Biochemist: The starting design is a 94-residue minibinder: MKKVKVVVFSNDEDPSDSIVLEAETRSEAIEKVLKIAKEKFKENGGPEVEVIARARIPEGKRLVIVAMEVPDKNGKKIFIYLSAVIVVDDDDDQ

Its target is an RES domain-containing protein from Alphaproteobacteria: MRLWRLTKPEHAPGLDGEGARLWGGRWNSPGLPMVYTSSSLSLAALEVLVHLPPMMRRKGGLPPFVAVAIDVPDEQIAEAGLGVDQDEQFTRAFGDAWLKQSASVGMSVPSRVIPLELNVLLNPRHPAMVMVNVVLAQPFVFDDRLAY

This is the structural model for those sequences.
């Protein structure tokens, strides 16, 4: 499966999960590293865009990123059940358990931004990370029409 | 024999040691996990323990999360969690 992540240029390719370890996310508590990816570059872009600070989302304020394409074997990606994405308490508990159980290198989960599409979580501490390959890292700049 | 690995989490607590269980079917394994959760959470006085999340993981394994919603000392609703990895025998990994 081809996965996509937008990361700050200074942090590319961004597969150590340190941002999520420091601040937590929807699927992990602080203290546990996780890599957030999306099933498409367009979804990855939307996920970043909705979380940008208001000043950065203004015209002329959209920051540069690096688009990172990541290949993960399909059989290494677990599938979350329907309804798992409803409450952040549940998604954090689920993600924390999945990380601590070391159950798989990848886990597909519903996107809250585009509910019919998938994000894919990666466990950067999983032994099968050796099967995860960065295949592309290119400069990415948001079209200014996506600003407010 | 099928093995069930159980790791207990609560909000802000360290993980507990895992417990390995045996079962003949996935349904039996889930019943055993619910029974352990009911025993673990009984002193919290909460309602019935439920499966709140499931995932299919590689090699035919299943991740299951069970939870109980309880009030904290301020009346705010919180969840107490237990997670399990359900492993079916290799000859059942179809």
């Amino acid at each position: 499966m081809r996965l996509w992540r937008l990361t700050k240029p200074e942090h590319a390719p961004g597969l150590d999960g340190e941002g999520a370890r420091l601040w937590g996310g929807r699927w992990n508590s602080p203290g546990l590293p996780m890599v957030y990816t999306s099933s498409s570059l367009s979804l990855a872009a939307l996920e970043v865009l909705v979380h940008l600070p208001p000043m950065m989302r203004r015209k002329g304020g959209l920051p540069p990123f690096v688009a990172v394409a990541i290949d993960v074997p399909d059989e290494q990606i677990a599938e979350a059940g329907l309804g798992v994405d409803q409450d952040e308490q549940f998604t954090r508990a689920f993600g924390d358990a999945w990380l601590k159980q070391s159950a798989s290198v990848g886990m597909s989960v519903p996107s809250r931004v585009i509910p019919l599409e998938l994000n894919v979580l990666l466990n950067p501490r999983h032994p099968a990370m050796v099967m995860v390959n960065v295949v592309l890292a290119q400069p990415f700049v948001f079209d200014d029409r996506l600003a407010y | 024999m099928k093995k069930v690995k159980v790791v207990v989490f609560s909000n802000d607590e360290d993980p507990s040691d895992s417990i390995v269980l045996e079962a003949e079917t996935r349904s039996e394994a889930i019943e055993k996990v619910l029974k352990i959760a009911k025993e673990k959470f009984k002193e919290n006085g909460g309602p019935e323990v439920e499966v709140i999340a499931r995932a299919r993981i590689p090699e035919g394994k299943r991740l299951v999360i069970v939870a109980m919603e309880v009030p904290d000392k301020n009346g705010k609703k919180i969840f107490i969690y237990l997670s399990a990895v359900i492993v079916v025998d290799d000859d059942d990994d179809q």

How does it sit?

Structural biologist: Every structure here, and every gain, loss or tie, is computed rather than measured. The binder lays its sheet across the target helix running from Gln89 to Gln101. Binder strand 3 also makes backbone hydrogen bonds with target Glu79 and Gly81.

Biochemist: Binder Pro58, on strand 3, rests against target Gln76, Ala78 and Ser104. Would I regret ordering P58L?

Structural biologist: Probably; predicted binding gets far worse, with no reliable placement on the target. Leucine may be too long here, and it lacks proline's backbone restraint.

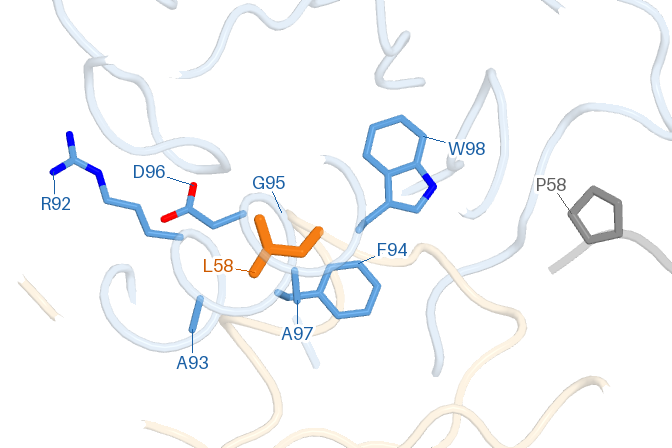
P58L laid onto the template's pose, with the old side chain gray, the new one orange and target Arg92 through Trp98 blue. Dashes in these pictures mark polar contacts in a single prediction; some don't hold up in repeat predictions, and the text doesn't count them.

Biochemist: Binder Arg54, on the same strand, hydrogen-bonds to target Gly81, backbone to backbone. How does R54D compare with the template, our best design so far?

Structural biologist: It probably outperforms it, and becomes the template. Asp54 has no lasting target contact, binder Phe9 loses target Ala97, and binder Ala55 loosens from target Phe94 and Met107. The contacts don't explain the gain.

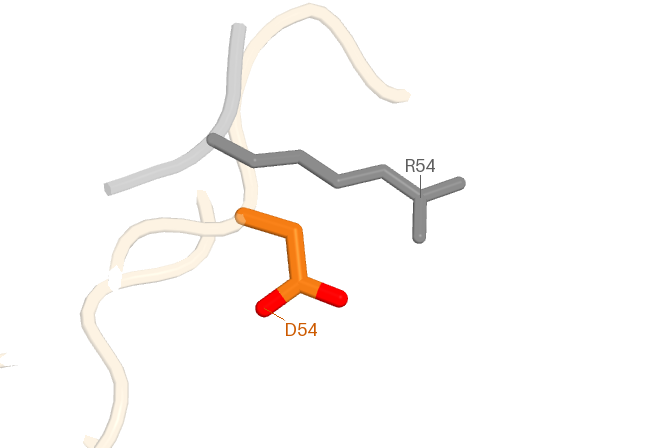
R54D, with no target residue close enough to draw.

Biochemist: Binder Pro58 still meets target Gln76 and Ser104. Is P58N better, worse or equivalent?

Structural biologist: A far worse binder is predicted, its position uncertain. With both leucine and asparagine faring badly, proline's compact, rigid ring seems to matter.

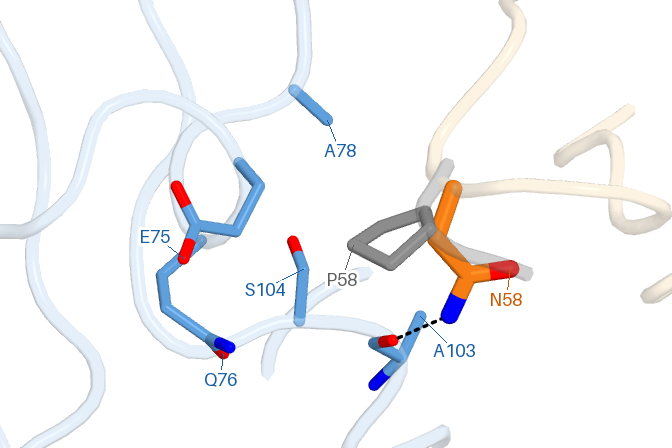
P58N beside target Glu75, Gln76, Ala78 and Ser104.

Biochemist: Binder Ala55 grazes target Glu79, Ala80 and Met107, while binder Ala84, on strand 5, brushes target Gln101. Is A55F/A84V predicted to bind better?

Structural biologist: No, predicted far worse, without a convincing complex. Phenylalanine may crowd the strand pairing, though either edit could be responsible.

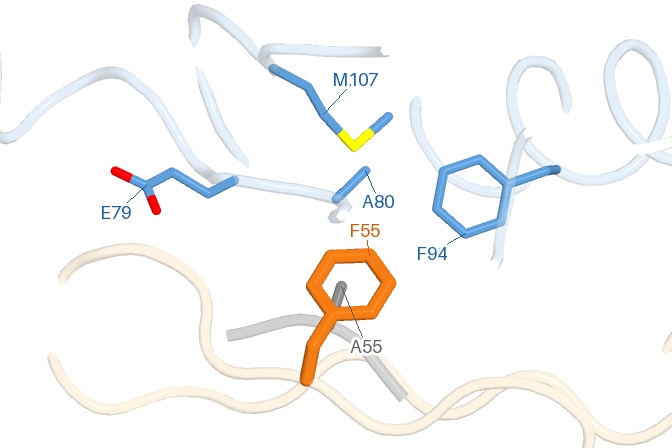
A55F beside target Glu79, Ala80, Phe94 and Met107.

Biochemist: Binder Arg56, on strand 3, lightly contacts target Ala78 and Glu79. True or false: R56E would impair recognition?

Structural biologist: True, severely, by prediction, and no clear docking emerges. Arg56 forms a salt bridge with target Glu79 in the starting design, so glutamate here may be repelled.

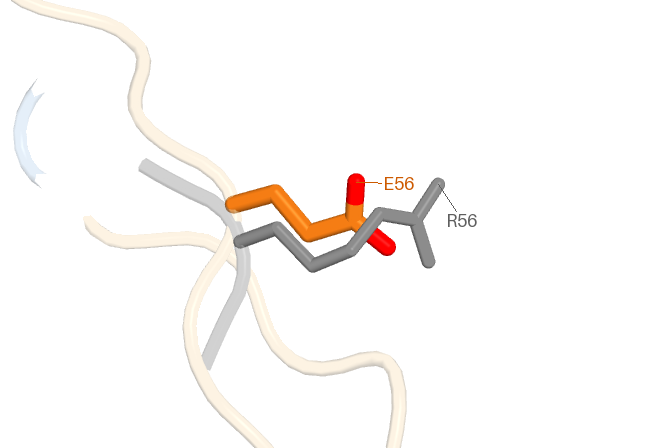
R56E, with no target residue within drawing range.

Biochemist: Would I regret R56K, at that same lightly touching arginine?

Structural biologist: Not really; predicted binding is about unchanged, and the template stays. Lysine grazes the same target residues and keeps the positive charge, which may be what counts.

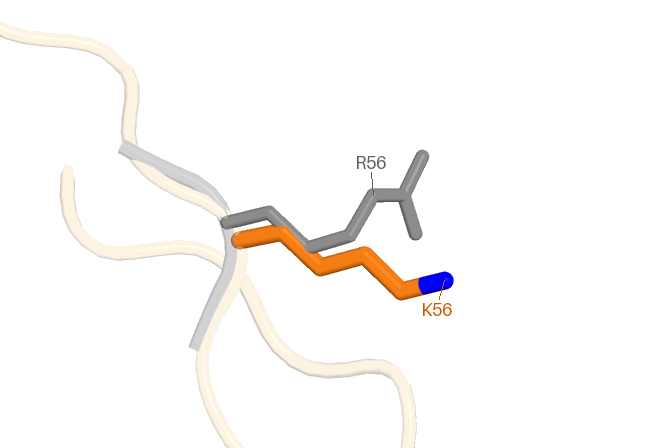
R56K, with no target residue near enough to show.

Biochemist: Binder Ile65, on strand 4, presses against target Phe94 and Ala97. How does I65K compare with the template?

Structural biologist: It probably underperforms badly, and can't be placed with confidence. Burying a charge against that nonpolar helix face is likely costly.

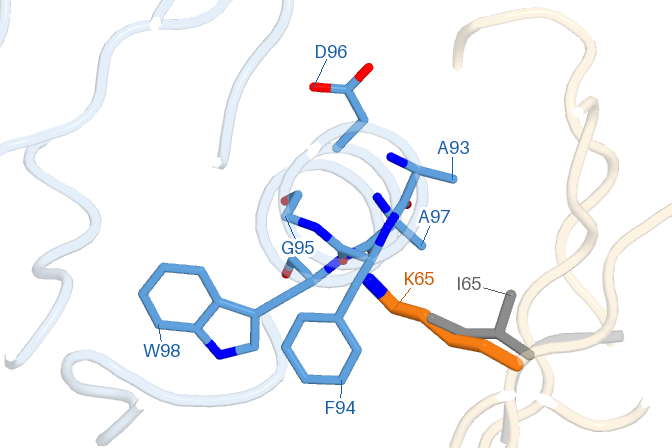
I65K laid onto the template's pose, with target Ala93 through Trp98.

Biochemist: And I65A, facing the same target Phe94 and Ala97: better, worse or equivalent?

Structural biologist: Far worse in the prediction, again with no dependable arrangement. Being nonpolar apparently isn't enough; the side chain must also fill the space.

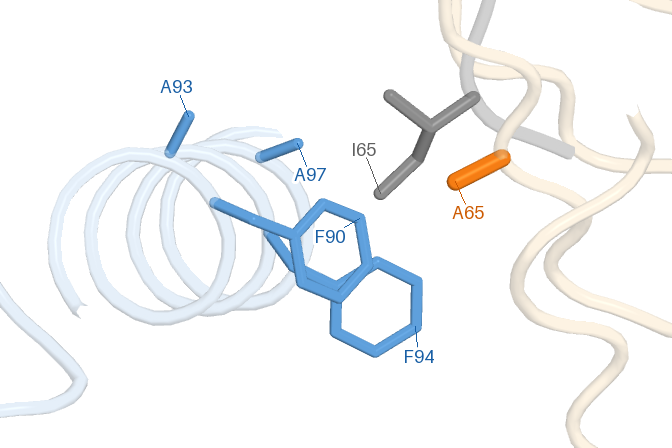
I65A opposite target Phe90, Ala93, Phe94 and Ala97.

Biochemist: Binder Leu63, also on strand 4, contacts target Trp98, Gln101 and Ala103. Is the L63F variant predicted to bind better?

Structural biologist: Yes, predicted better, and it becomes the template. Phe63 keeps those partners and adds target Phe94 and Ala97, while binder Ile57 gains target Ser104. The ring probably fills this aromatic patch more fully.

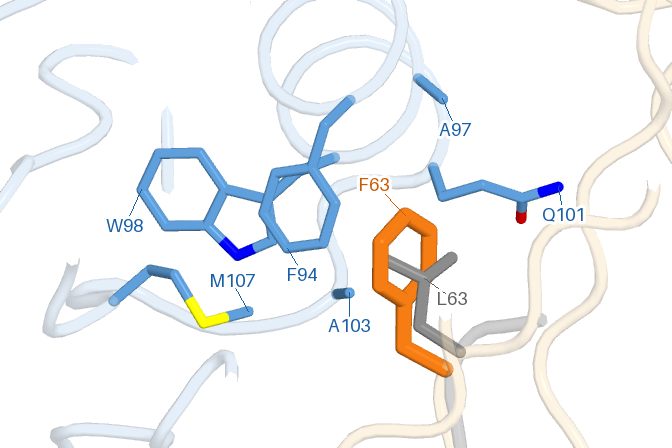
L63F among target Phe94, Ala97, Trp98, Gln101 and Ala103.

Biochemist: I57Y/F63S replaces that ring along with binder Ile57, which lies on strand 3 against target Ala78, Ala103 and Ser104. Recognition would suffer: true or false?

Structural biologist: True; the predicted loss is large, with no trustworthy pose. Serine probably leaves the aromatic patch uncovered and tyrosine may be too bulky, but their effects aren't separable.

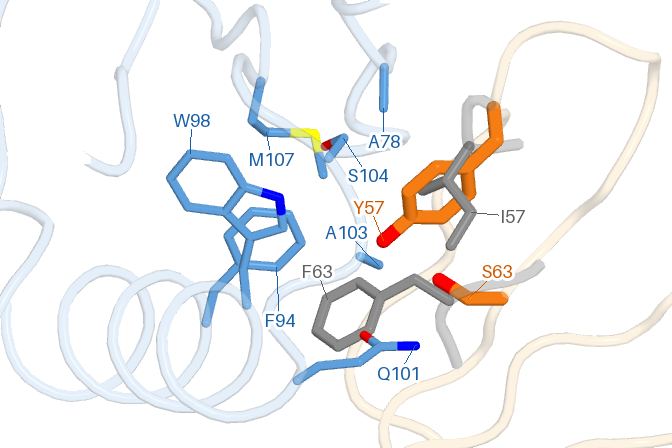
I57Y/F63S with target Ala78, Phe94, Trp98 and Ala103.

Biochemist: Binder Arg56 still skims target Ala78 and Glu79. Is R56W an order I'd regret?

Structural biologist: Probably; modelled binding falls sharply and the docking is uncertain. Tryptophan, like glutamate, gives up the flexible, positive side chain that seems to suit target Glu79.

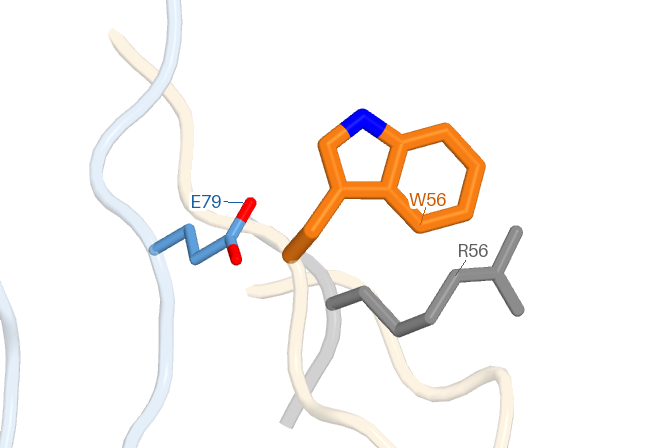
R56W beside target Glu79.

Biochemist: Binder Ser10, on strand 1, just reaches target Lys100. How does S10P fare against the template?

Structural biologist: It probably falls far short. Pro10 has no persistent target contact. Binder Asp12 and Glu13 gain salt bridges to target Lys100, but binder Ile57 loses target Ser104, binder Phe63 loses target Phe94, and binder Ser83 loses its backbone hydrogen bond to target Gln101. Proline may distort the strand and shift the sheet, costing more than the salt bridges repay.

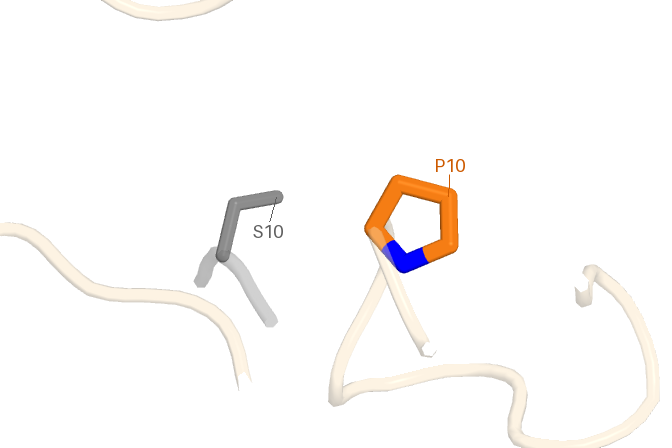
S10P, with the old binder laid onto the new pose and no target residue close enough to draw.

Biochemist: A55G removes the binder methyl group that grazes target Glu79, Ala80 and Met107. Better, worse or equivalent?

Structural biologist: Much worse, as computed, with no well-defined complex. Glycine may make the pairing strand too flexible, besides giving up those light contacts.

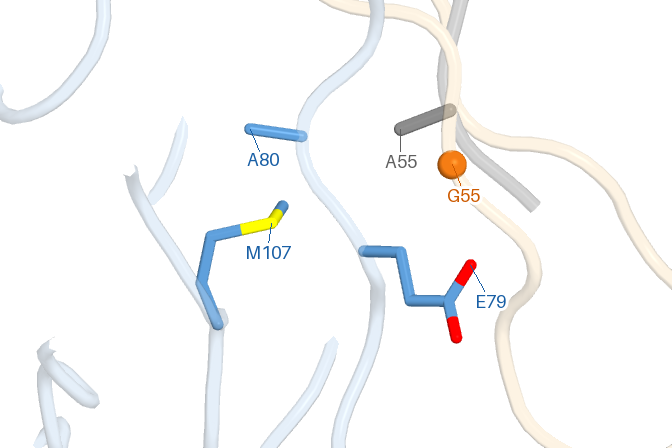
A55G near target Glu79, Ala80 and Met107.

Biochemist: Back to binder Ile57, against target Ala78, Ala103 and Ser104. Is I57R predicted to be the better binder?

Structural biologist: No, predicted far worse, and its placement is unresolved. A long, charged side chain probably fits poorly between those alanines.

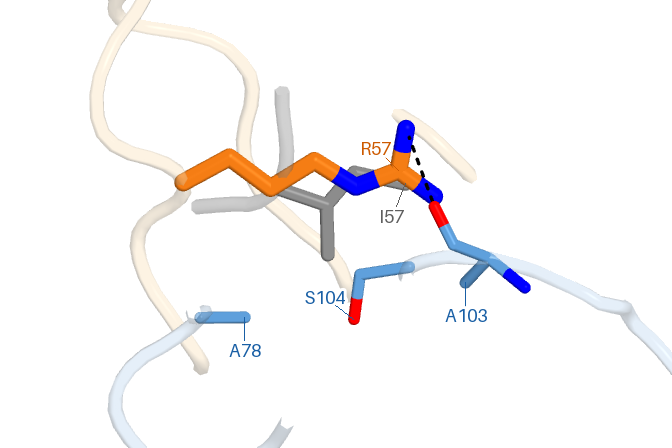
I57R beside target Ala78, Ala103 and Ser104.

Biochemist: Binder Ala53, on strand 3, sits against target Phe94. Is it true that A53Q would impair recognition?

Structural biologist: True, a large impairment is predicted. Gln53 keeps target Phe94 and adds Ala80, but binder Ile65 and Tyr81 both lose target Ala97. The longer side chain may prop the sheet away from the helix.

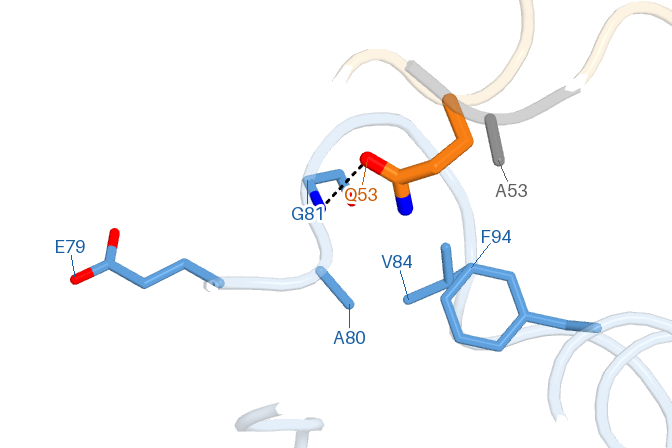
A53Q with target Glu79, Ala80, Gly81 and Phe94.

Biochemist: Binder Ile57 touches target Ala78, Ala103 and Ser104, and binder Ile65 touches target Phe94 and Ala97. Would I regret I57F/I65V?

Structural biologist: Probably; expected binding is far poorer, with no credible docking. Phenylalanine could overfill one site, or valine underfill the other; this variant can't say which.

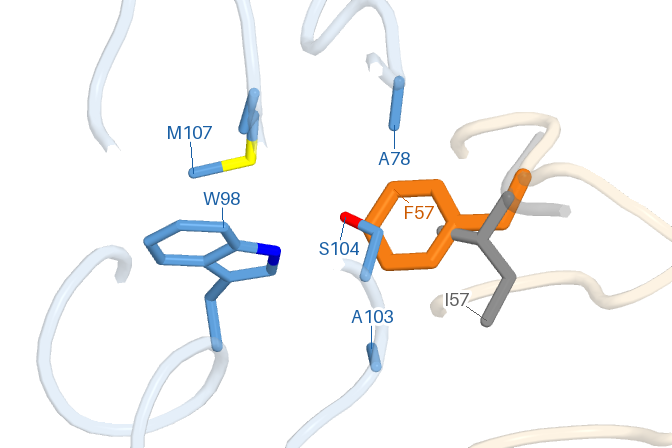
I57F among target Ala78, Trp98, Ala103 and Ser104.

Biochemist: F9K/I57L changes that same Ile57 plus binder Phe9, on strand 1 against target Gln101. How does it compare with the template?

Structural biologist: It probably outperforms it, and both edits carry forward. Lys9 keeps target Gln101 and hydrogen-bonds to the backbone of target Lys100, while Leu57 retains only target Ala103. Binder Arg56 regains its backbone bond with target Glu79, binder Ala55 settles onto target Ala80, and binder Pro58 reaches target Glu75, though binder Phe63 loses target Ala103. Lysine's hydrogen bond or closer strand pairing may help, but neither edit can be credited alone.

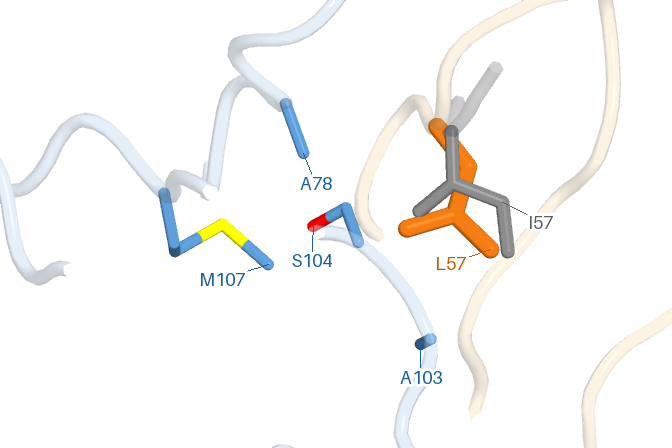
I57L beside target Ala78, Ala103, Ser104 and Met107.

Biochemist: With binder Arg56 now bonded to target Glu79 through the backbone, R56K would impair recognition. True?

Structural biologist: Not true; predicted recognition stays about steady, and the template is kept. Lys56 makes the same backbone bond, and again the retained charge may be sufficient.

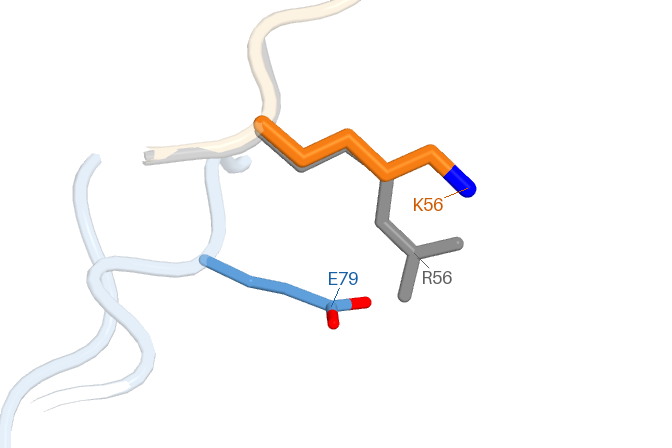
R56K beside target Glu79.

Biochemist: Which design is best overall?

Structural biologist: The one carrying F9K/R54D/I57L/L63F, predicted to bind far better than the start, with a confidently modelled interface: MKKVKVVVKSNDEDPSDSIVLEAETRSEAIEKVLKIAKEKFKENGGPEVEVIADARLPEGKRFVIVAMEVPDKNGKKIFIYLSAVIVVDDDDDQ

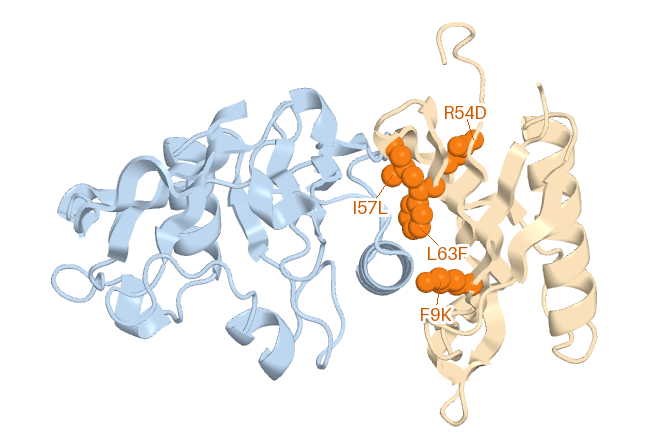
The final complex, with the target pale blue, the binder pale orange and side chains that differ from the start as orange spheres.

Biochemist: So what does this target want from a binder?

Structural biologist: The predictions favor a nonpolar sheet face over target Phe94, Ala97 and Trp98, with phenylalanine at binder position 63, isoleucine at 65 and a small alanine at 53. Binder Ile52, Phe79 and Tyr81 extend that face, and binder Ser83 hydrogen-bonds to target Gln101, though no edit tests those positions.

Along the target's strand, they favor alanine at binder position 55, arginine or lysine at 56, a branched aliphatic residue at 57 and proline at 58. Aspartate beats arginine at 54 for unclear reasons, and lysine at 9 does well alongside Leu57.

They disfavor charge at binder positions 57 or 65, glutamate or tryptophan at 56, glutamine at 53, shrinking 65 to alanine, replacing Pro58, and strand-weakening glycine at 55 or proline at 10. New contacts appear not to pay when they loosen the sheet's packing against the target helix.